# An antibody Fv against a tail assembly protein

The starting design is an antibody Fv that sits across a largely helical surface of a tail assembly protein, using CDR-H2, CDR-H3 and CDR-L1 for most of its contacts.

Target sequence: MIVTVQHLHTVPTWTTRQGYCHGRAREFFRRHGLDWMAFLQNGIEADLLIATGDALALKLVEHARQEVADGR

Starting design: VH: QVQLVQSGAEVKKPGASVKVSCKASGYTFTSDVINWVRQAPRQGLEWMGMILPKHNYTYYAQKFKDRVTMTRDTSTSTVYMELSSLRSEDTAVYYCARRWSSIYYTRIDYWGQGTLVTVSS VL: DIVMTQTPLSLSVTPGQPASISCRSSESLLDELGKNRLYWYLHKPGQPPQLLIYLASNRASGVPDRFSGSGSGTDFTLKISRVEAEDVGVYYCMQLLETPYTFGGGTKVEIK

Here is the predicted structure of the unmutated complex.
Amino acid sequence: MIVTVQHLHTVPTWTTRQGYCHGRAREFFRRHGLDWMAFLQNGIEADLLIATGDALALKLVEHARQEVADGR
Amino acid sequence: QVQLVQSGAEVKKPGASVKVSCKASGYTFTSDVINWVRQAPRQGLEWMGMILPKHNYTYYAQKFKDRVTMTRDTSTSTVYMELSSLRSEDTAVYYCARRWSSIYYTRIDYWGQGTLVTVSS
Amino acid sequence: DIVMTQTPLSLSVTPGQPASISCRSSESLLDELGKNRLYWYLHKPGQPPQLLIYLASNRASGVPDRFSGSGSGTDFTLKISRVEAEDVGVYYCMQLLETPYTFGGGTKVEIK
């Protein structure tokens, strides 16, 4: 399953706004040696995000799974 | 039955390198993360880093980042941890351990038997 | 890095009596999925660590029901309702919320 930037934009957060901040997400990708530009263009495999073990990445994968199941 | 079998004990001199192997069986090798954890004599447990074999994704704890390399061979279902520039304080038992890659039930559940690495002059 | 602090450092227990071990984290371990990413391990000399409790309160397969975990956020407790001779070892809490994963300093449990 591919997690997309659209999933990043729509993930529920602790704030009143949906989505994760691009600046923080880009820093996460840098920290884990993940290709941010490739993500923007093509998305990323969910199992790679799960492998990071990062709680926000796991939340994003959960959200993406629900979105894909709903046809988005 | 999930099983992780590690290579045997090693004795090394300061400045050398060691490469410990961990052969996995009983699950889909490429799908779950393998962690490396060590314990020096009379010390606690210390996480060193992890590898996801499918993507060759690695993440190293900052303490080891300049000296550790984790690799895998998917044809033999084996991961490797190499620690270079060995010092006496690297004397420890080194464990590989599987993290089940579940969003809801994630846990490090299966451990190898451990590999003693002794660094002495 | 998340610092994990265990108390006590050691515990000497009469067989059949209860034991309680505390683990505190420097940051909340409650994730955005509602799970506390806190784990308890028992490490006996000559053996690999054994998972006892995952996600703060769930017993791992094969772990006796005398072991229980509780707590949320930053404060967690492992309880052994009746300590047996086979429970001797060093107990560690561990967080899996964010890398680098970190362990508590350990609690040595002995029989008196």

Binder residues carry H: (heavy) or L: (light), and target residues have no prefix. Numbering is sequential along each chain.

CDR-H2 covers Leu48 and Ala51 and pairs with acidic Glu45 and Asp47. CDR-H3 and CDR-L1 meet the helix bearing Leu58 and Glu62, while CDR-L3 touches Ala55.

All structures and binding effects here are computed, not measured. Each round mutates the template, meaning the best design so far.

## Round 1: L:L96T + L:T99M

In CDR-L3, L:Leu96 grazes Gly53, and L:Thr99 grazes His32 and Thr52. Predicted binding is stronger with the pair, which enters the template.

L:Met99 rests against Thr52, while L:Thr96 makes no lasting contact. Nearby, L:Arg37 gains a hydrogen bond to the Gly53 backbone, and H:Met50 and H:Tyr57 leave Thr52. Methionine's reach may matter, but neither mutation is tested alone.

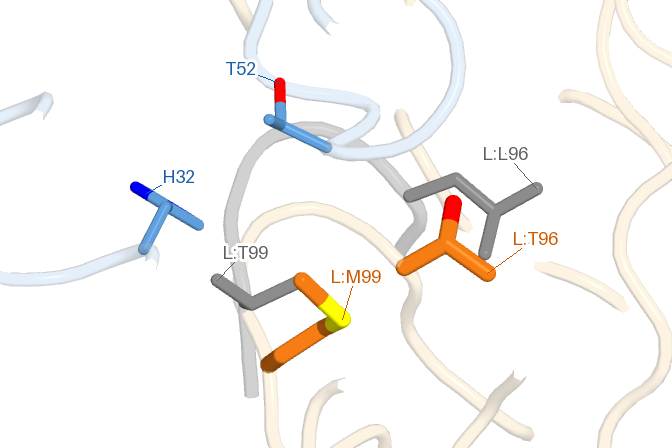
L:L96T + L:T99M near His32 and Thr52, with old side chains gray, new ones orange and target residues blue. Throughout, dashed lines are the polar contacts of just the one model drawn; the description keeps to bonds found in a majority of the models.

## Round 2: H:I103D

H:Ile103 in CDR-H3 lies against Leu58, Val61, Glu62 and Arg65. With aspartate, computed binding goes down sharply.

The variant has no reliable placement. Aspartate probably removes hydrophobic packing and brings a negative charge close to Glu62.

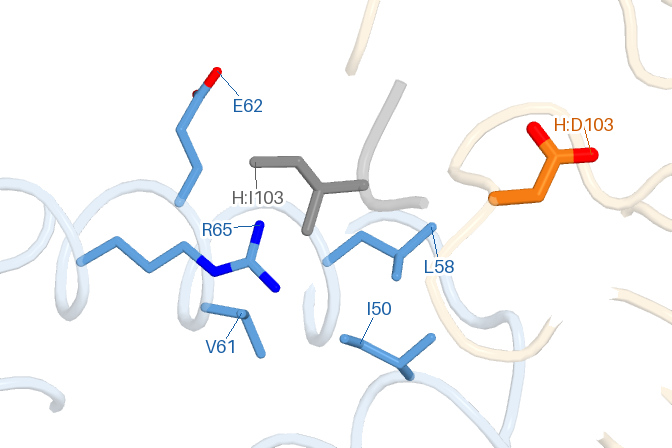
H:I103D laid onto the template's pose, beside Ile50, Leu58, Val61, Glu62 and Arg65.

## Round 3: L:M99E

Glutamate replaces L:Met99, which contacts Thr52. The mutation is computed to be unfavorable.

L:Glu99 only brushes His32 and Thr52, and H:Met50 returns to Thr52. Threonine also made little contact here, suggesting that a long nonpolar side chain fits better.

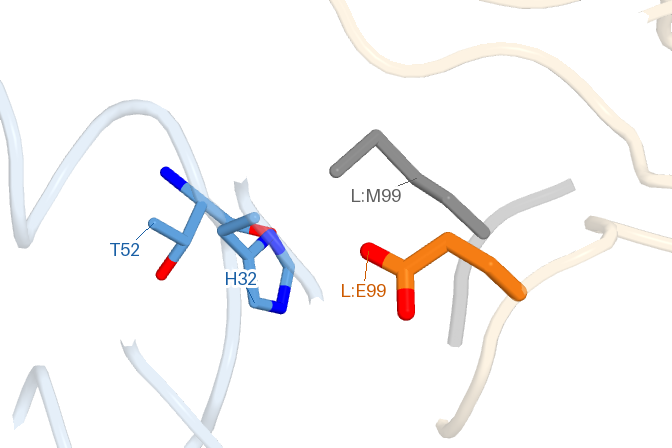
L:M99E beside His32 and Thr52.

## Round 4: H:L52V

H:Leu52 in CDR-H2 covers Asp47, Leu48 and Ala51. Predicted affinity is much lower with valine.

No dependable pose emerges. Valine is still hydrophobic, but it is shorter and branches nearer the backbone, so it probably cannot span this patch.

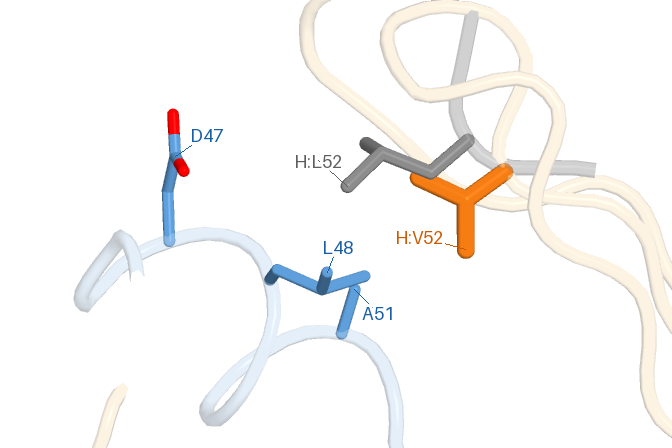
H:L52V facing Asp47, Leu48 and Ala51.

## Round 5: H:H55L + H:S102V

H:His55 in CDR-H2 touches Glu45, Asp47 and Leu48, whereas H:Ser102 in CDR-H3 has no consistent partner. Together, the mutations are expected to hurt badly.

The binding geometry becomes uncertain. Leucine may suit the acidic patch poorly, though the valine could also be responsible.

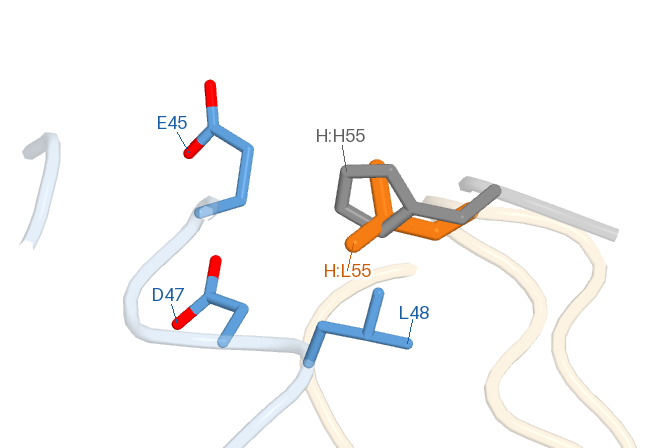
H:H55L near Glu45, Asp47 and Leu48.

## Round 6: L:E32L

L:Glu32 in CDR-L1 leans on Leu56. Leucine makes predicted binding weaker.

The Leu56 contact survives, but neighboring L:Asp31 loses Ala55. The loop may shift, with no evident benefit from the added hydrophobicity.

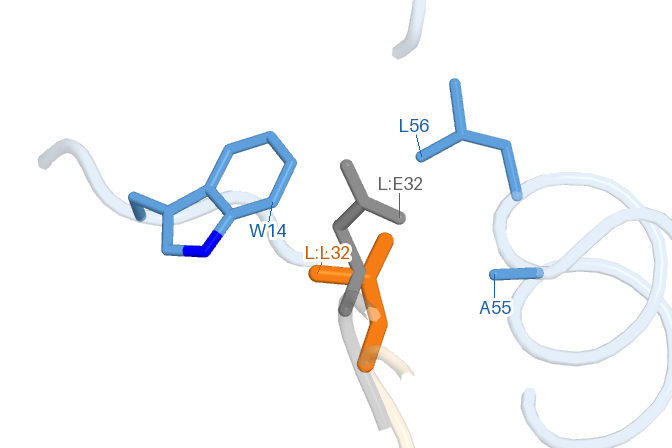
L:E32L with Trp14, Ala55 and Leu56.

## Round 7: H:R99F + L:R37E

H:Arg99 in CDR-H3 touches Ala51 and hydrogen-bonds to the backbone of Ile50 and Ala51. L:Arg37 in CDR-L1 bonds to the Gly53 backbone. Replacing both is computed to be highly unfavorable.

The Fv cannot be placed reliably. Neither new side chain can donate hydrogen bonds to backbone carbonyls, a likely cost that this round cannot divide between them.

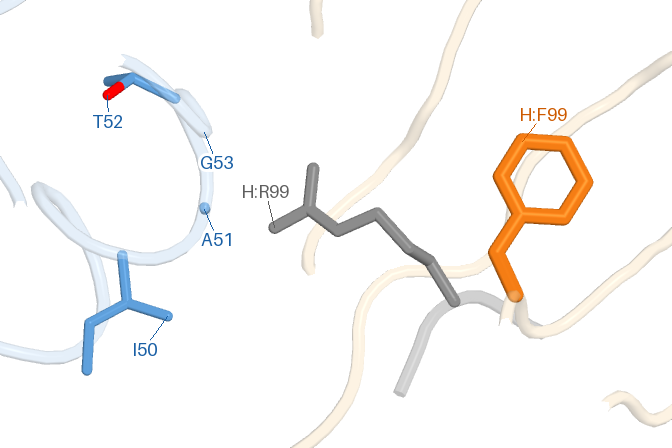
H:R99F overlaid on the template's pose, near Ile50, Ala51, Thr52 and Gly53.

## Round 8: H:R99Q + L:E32D

H:Arg99 holds the backbone of Ile50 and Ala51, and L:Glu32 touches Leu56. Computed binding goes down when both are shortened.

H:Gln99 scarcely reaches Ala51, while L:Asp32 keeps Leu56. H:Leu52 also loses Asp47, and H:Tyr57 loses Ala51. Glutamine seems too short to reproduce arginine's bonds, but either mutation may contribute.

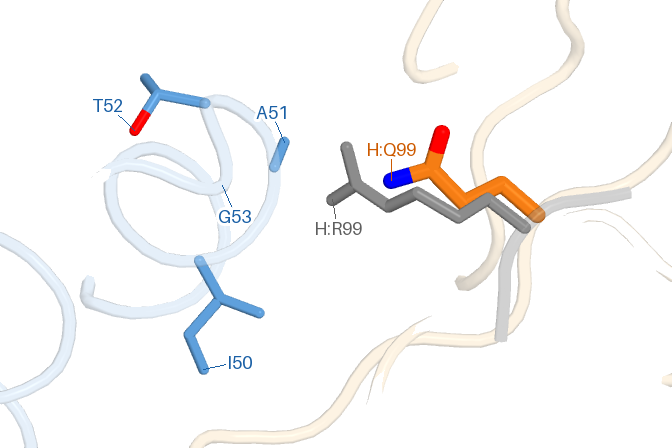
H:R99Q beside Ile50, Ala51, Thr52 and Gly53.

## Round 9: H:R99F

H:Arg99, the partner of Ile50 and Ala51, becomes phenylalanine with L:Arg37 left intact. Predicted binding is far weaker.

The pose is unresolved. This mutation alone suffices for a large loss, plausibly because the ring cannot supply arginine's hydrogen bonds.

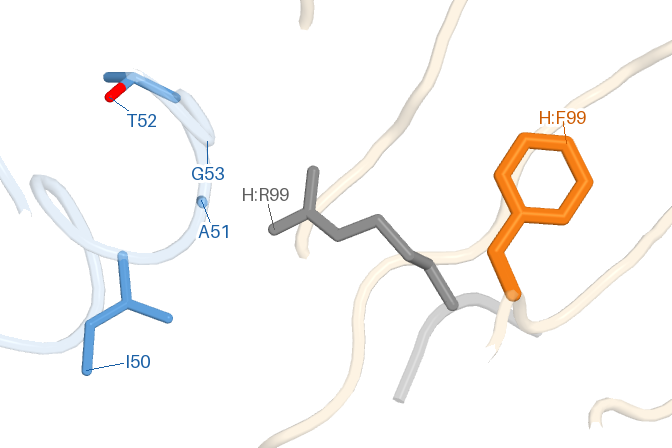
H:R99F placed on the template's pose, with Ile50, Ala51, Thr52 and Gly53.

## Round 10: L:E32D

L:Glu32, which sits against Leu56, is shortened on its own. Predicted affinity is lower.

L:Asp32 touches Lys59 instead, and L:Leu33 picks up Glu62. Since leucine also falls short, the position may need both glutamate's length and its charge, though the contacts do not establish this.

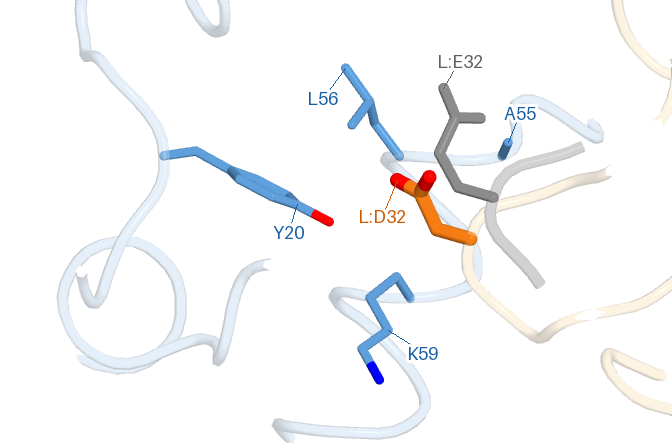
L:E32D among Tyr20, Ala55, Leu56 and Lys59.

## Round 11: H:H55D + H:Y104D

H:His55 contacts Glu45, Asp47 and Leu48, and H:Tyr104 in CDR-H3 touches and hydrogen-bonds to Glu62. The two aspartates send computed binding steeply down.

No trustworthy pose results. Both would face acidic target residues, so repulsion at either site is plausible.

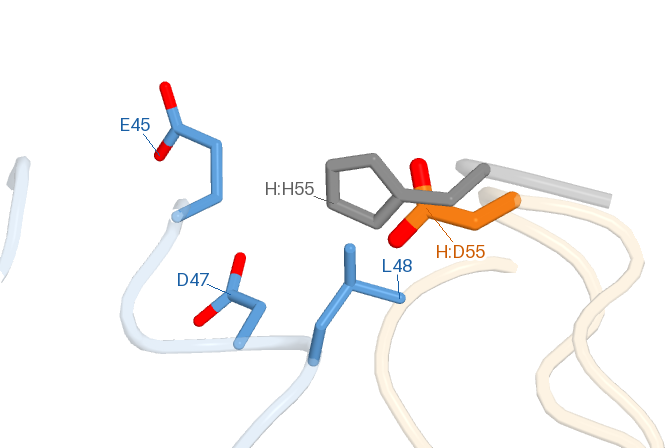
H:H55D facing Glu45, Asp47 and Leu48.

## Round 12: H:L52V + H:Y104F

H:Leu52 spans Asp47, Leu48 and Ala51, while H:Tyr104 bonds to Glu62. This combination is computed to be strongly unfavorable.

Placement is again uncertain. Valine alone caused a large loss in round 4, so little can be inferred here about phenylalanine.

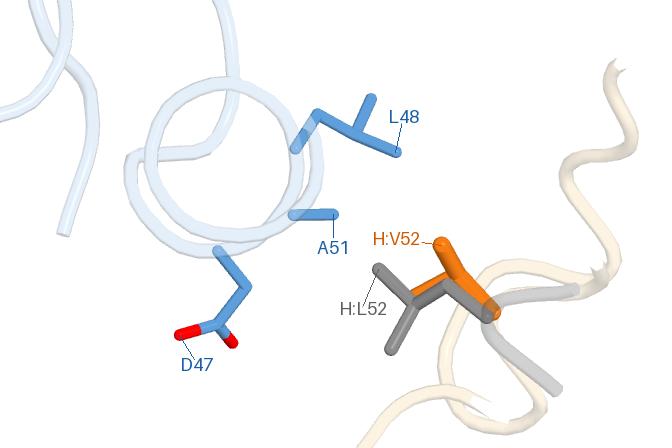
H:L52V next to Asp47, Leu48 and Ala51.

## Round 13: L:L33W

L:Leu33 in CDR-L1 lies over Ala55, Leu58 and Lys59. Tryptophan is expected to help, and it joins the template.

L:Trp33 keeps those contacts, extends to Glu62 and hydrogen-bonds to the Ala55 backbone. L:Glu32 also gains Ala55. The broad indole ring probably covers the helix better, outweighing H:Tyr104's lost bond and packing with Glu62.

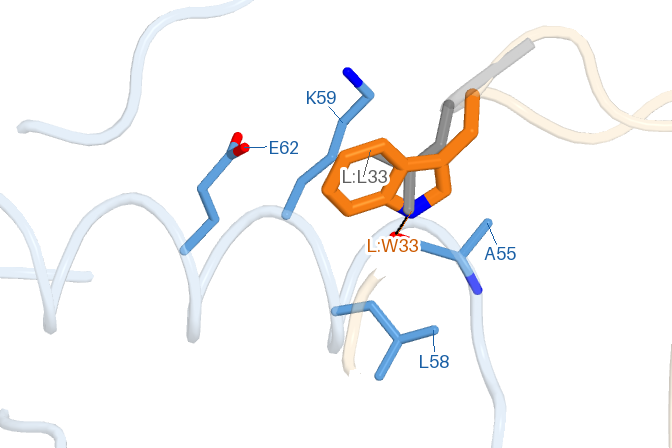
L:L33W against Ala55, Leu58, Lys59 and Glu62.

## Round 14: H:S101Y

H:Ser101 in CDR-H3 makes only glancing contact with Ile50. With tyrosine, predicted affinity is far lower.

The ring presses on Ile50 and Ala51, but H:Arg99 loses its bond to Ile50, H:Met50 leaves Ala51, and H:Lys54 loses its salt bridge to Glu45. The extra bulk apparently displaces more valuable interactions.

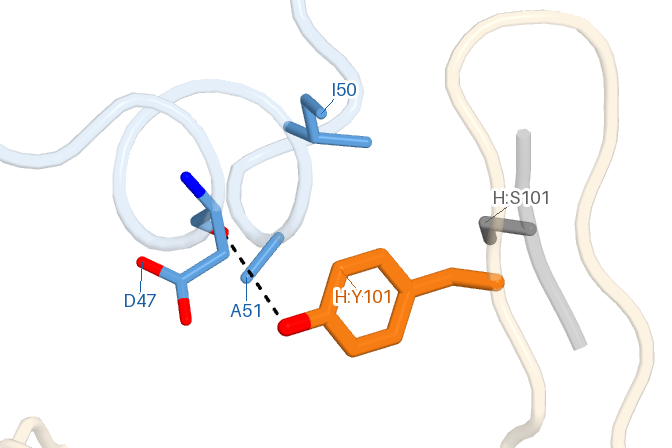
H:S101Y near Asp47, Ile50 and Ala51.

## Round 15: H:K54Y + L:R37W

H:Lys54 in CDR-H2 forms salt bridges with Glu45 and Asp47, and L:Arg37 bonds to the Gly53 backbone. Predicted binding is much weaker with aromatics at both positions.

The complex has no well-defined arrangement. Lost positive charge or added bulk at either site could be the cause.

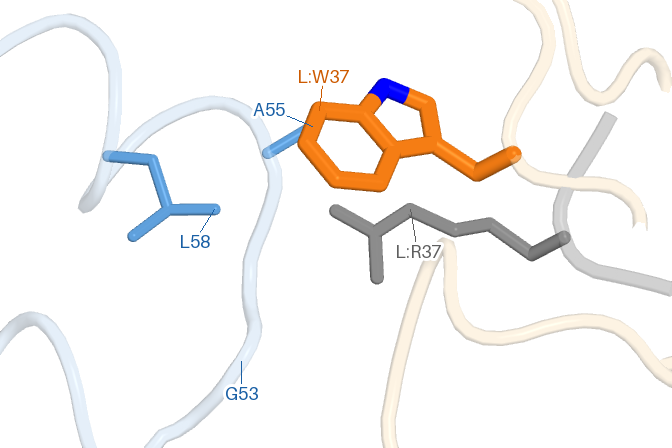
L:R37W beside Gly53, Ala55 and Leu58.

## Round 16: H:R99G

Glycine removes the H:Arg99 side chain that engages Ile50 and Ala51. The mutation is expected to hurt greatly.

H:Gly99 has no persistent target contact, and contacts elsewhere are unchanged. As with phenylalanine and glutamine, this points to the value of arginine's hydrogen bonds.

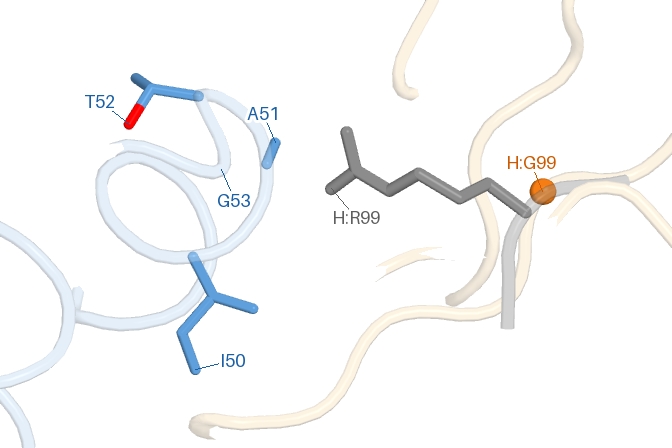
H:R99G with Ile50, Ala51, Thr52 and Gly53.

## Round 17: H:Y104F

In the current template, H:Tyr104 only skims Glu62. Without its hydroxyl, computed binding goes down.

H:Phe104 skims Glu62 too, while H:Ile103 loses Leu58. The hydroxyl may help position the loop, but the mutated residue's own contacts do not explain the result.

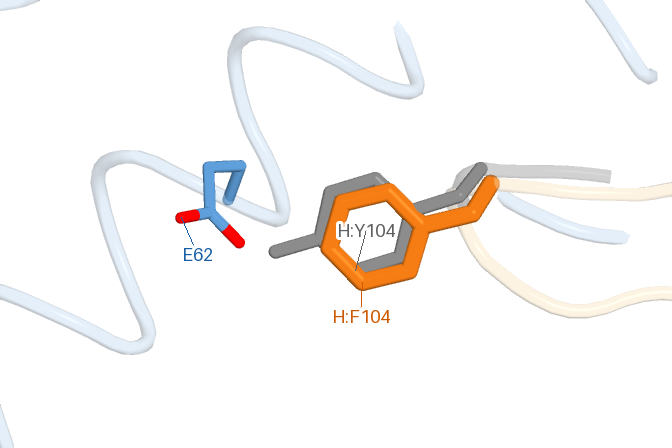
H:Y104F next to Glu62.

## Round 18: H:T106I

H:Thr106 in CDR-H3 has no stable contact with the target. Predicted affinity is higher with isoleucine, which is carried forward.

H:Ile106 reaches Leu58, and H:Tyr104 regains its hydrogen bond to Glu62, although the salt bridge from H:Lys54 to Glu45 is lost. Isoleucine likely extends the hydrophobic cluster that H:Ile103 and L:Trp33 form around Leu58.

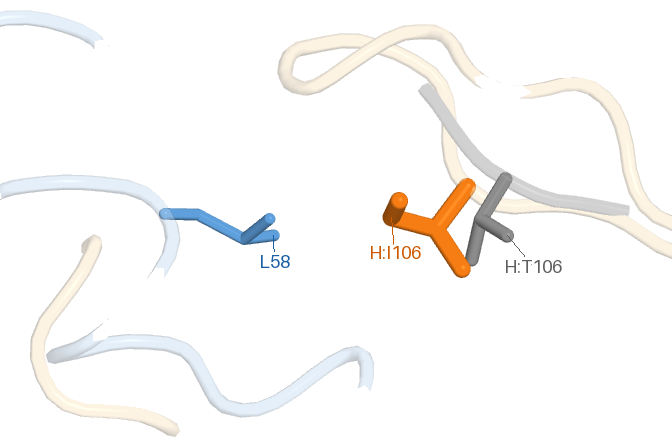
H:T106I beside Leu58.

## The final design

The best design carries L:L96T + L:T99M + L:L33W + H:T106I. Its predicted binding is far stronger than the starting design's, and its interface is modelled with confidence.

Final sequences: VH: QVQLVQSGAEVKKPGASVKVSCKASGYTFTSDVINWVRQAPRQGLEWMGMILPKHNYTYYAQKFKDRVTMTRDTSTSTVYMELSSLRSEDTAVYYCARRWSSIYYIRIDYWGQGTLVTVSS VL: DIVMTQTPLSLSVTPGQPASISCRSSESLLDEWGKNRLYWYLHKPGQPPQLLIYLASNRASGVPDRFSGSGSGTDFTLKISRVEAEDVGVYYCMQTLEMPYTFGGGTKVEIK

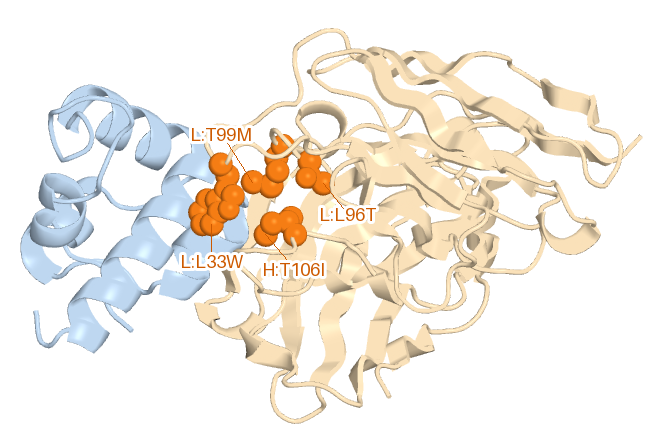
The final complex, with the target pale blue, the binder pale orange and side chains that differ from the start as orange spheres.

## What this target wants from a binder

The predictions favor hydrophobic cover on two patches. Around Leu48 and Ala51, this comes from H:Leu52, whose length appears important, together with H:Tyr57. Around Leu58, it comes from H:Ile103, H:Ile106 and the large ring of L:Trp33. Between the patches, L:Met99 suits Thr52 better than glutamate does.

They also favor hydrogen-bond donors for the target's exposed backbone, most clearly H:Arg99 at Ile50 and Ala51. L:Arg37 serves Gly53 similarly, and H:Lys54 and H:His55 complement acidic Asp47, though these three were changed only in paired mutations. H:Tyr104 is preferred to phenylalanine near Glu62, and L:Glu32 to leucine or aspartate near Leu56.

The predictions argue against new negative charges facing Glu45, Asp47 or Glu62, against shortening H:Leu52 or replacing H:Arg99, and against a bulky ring in place of H:Ser101.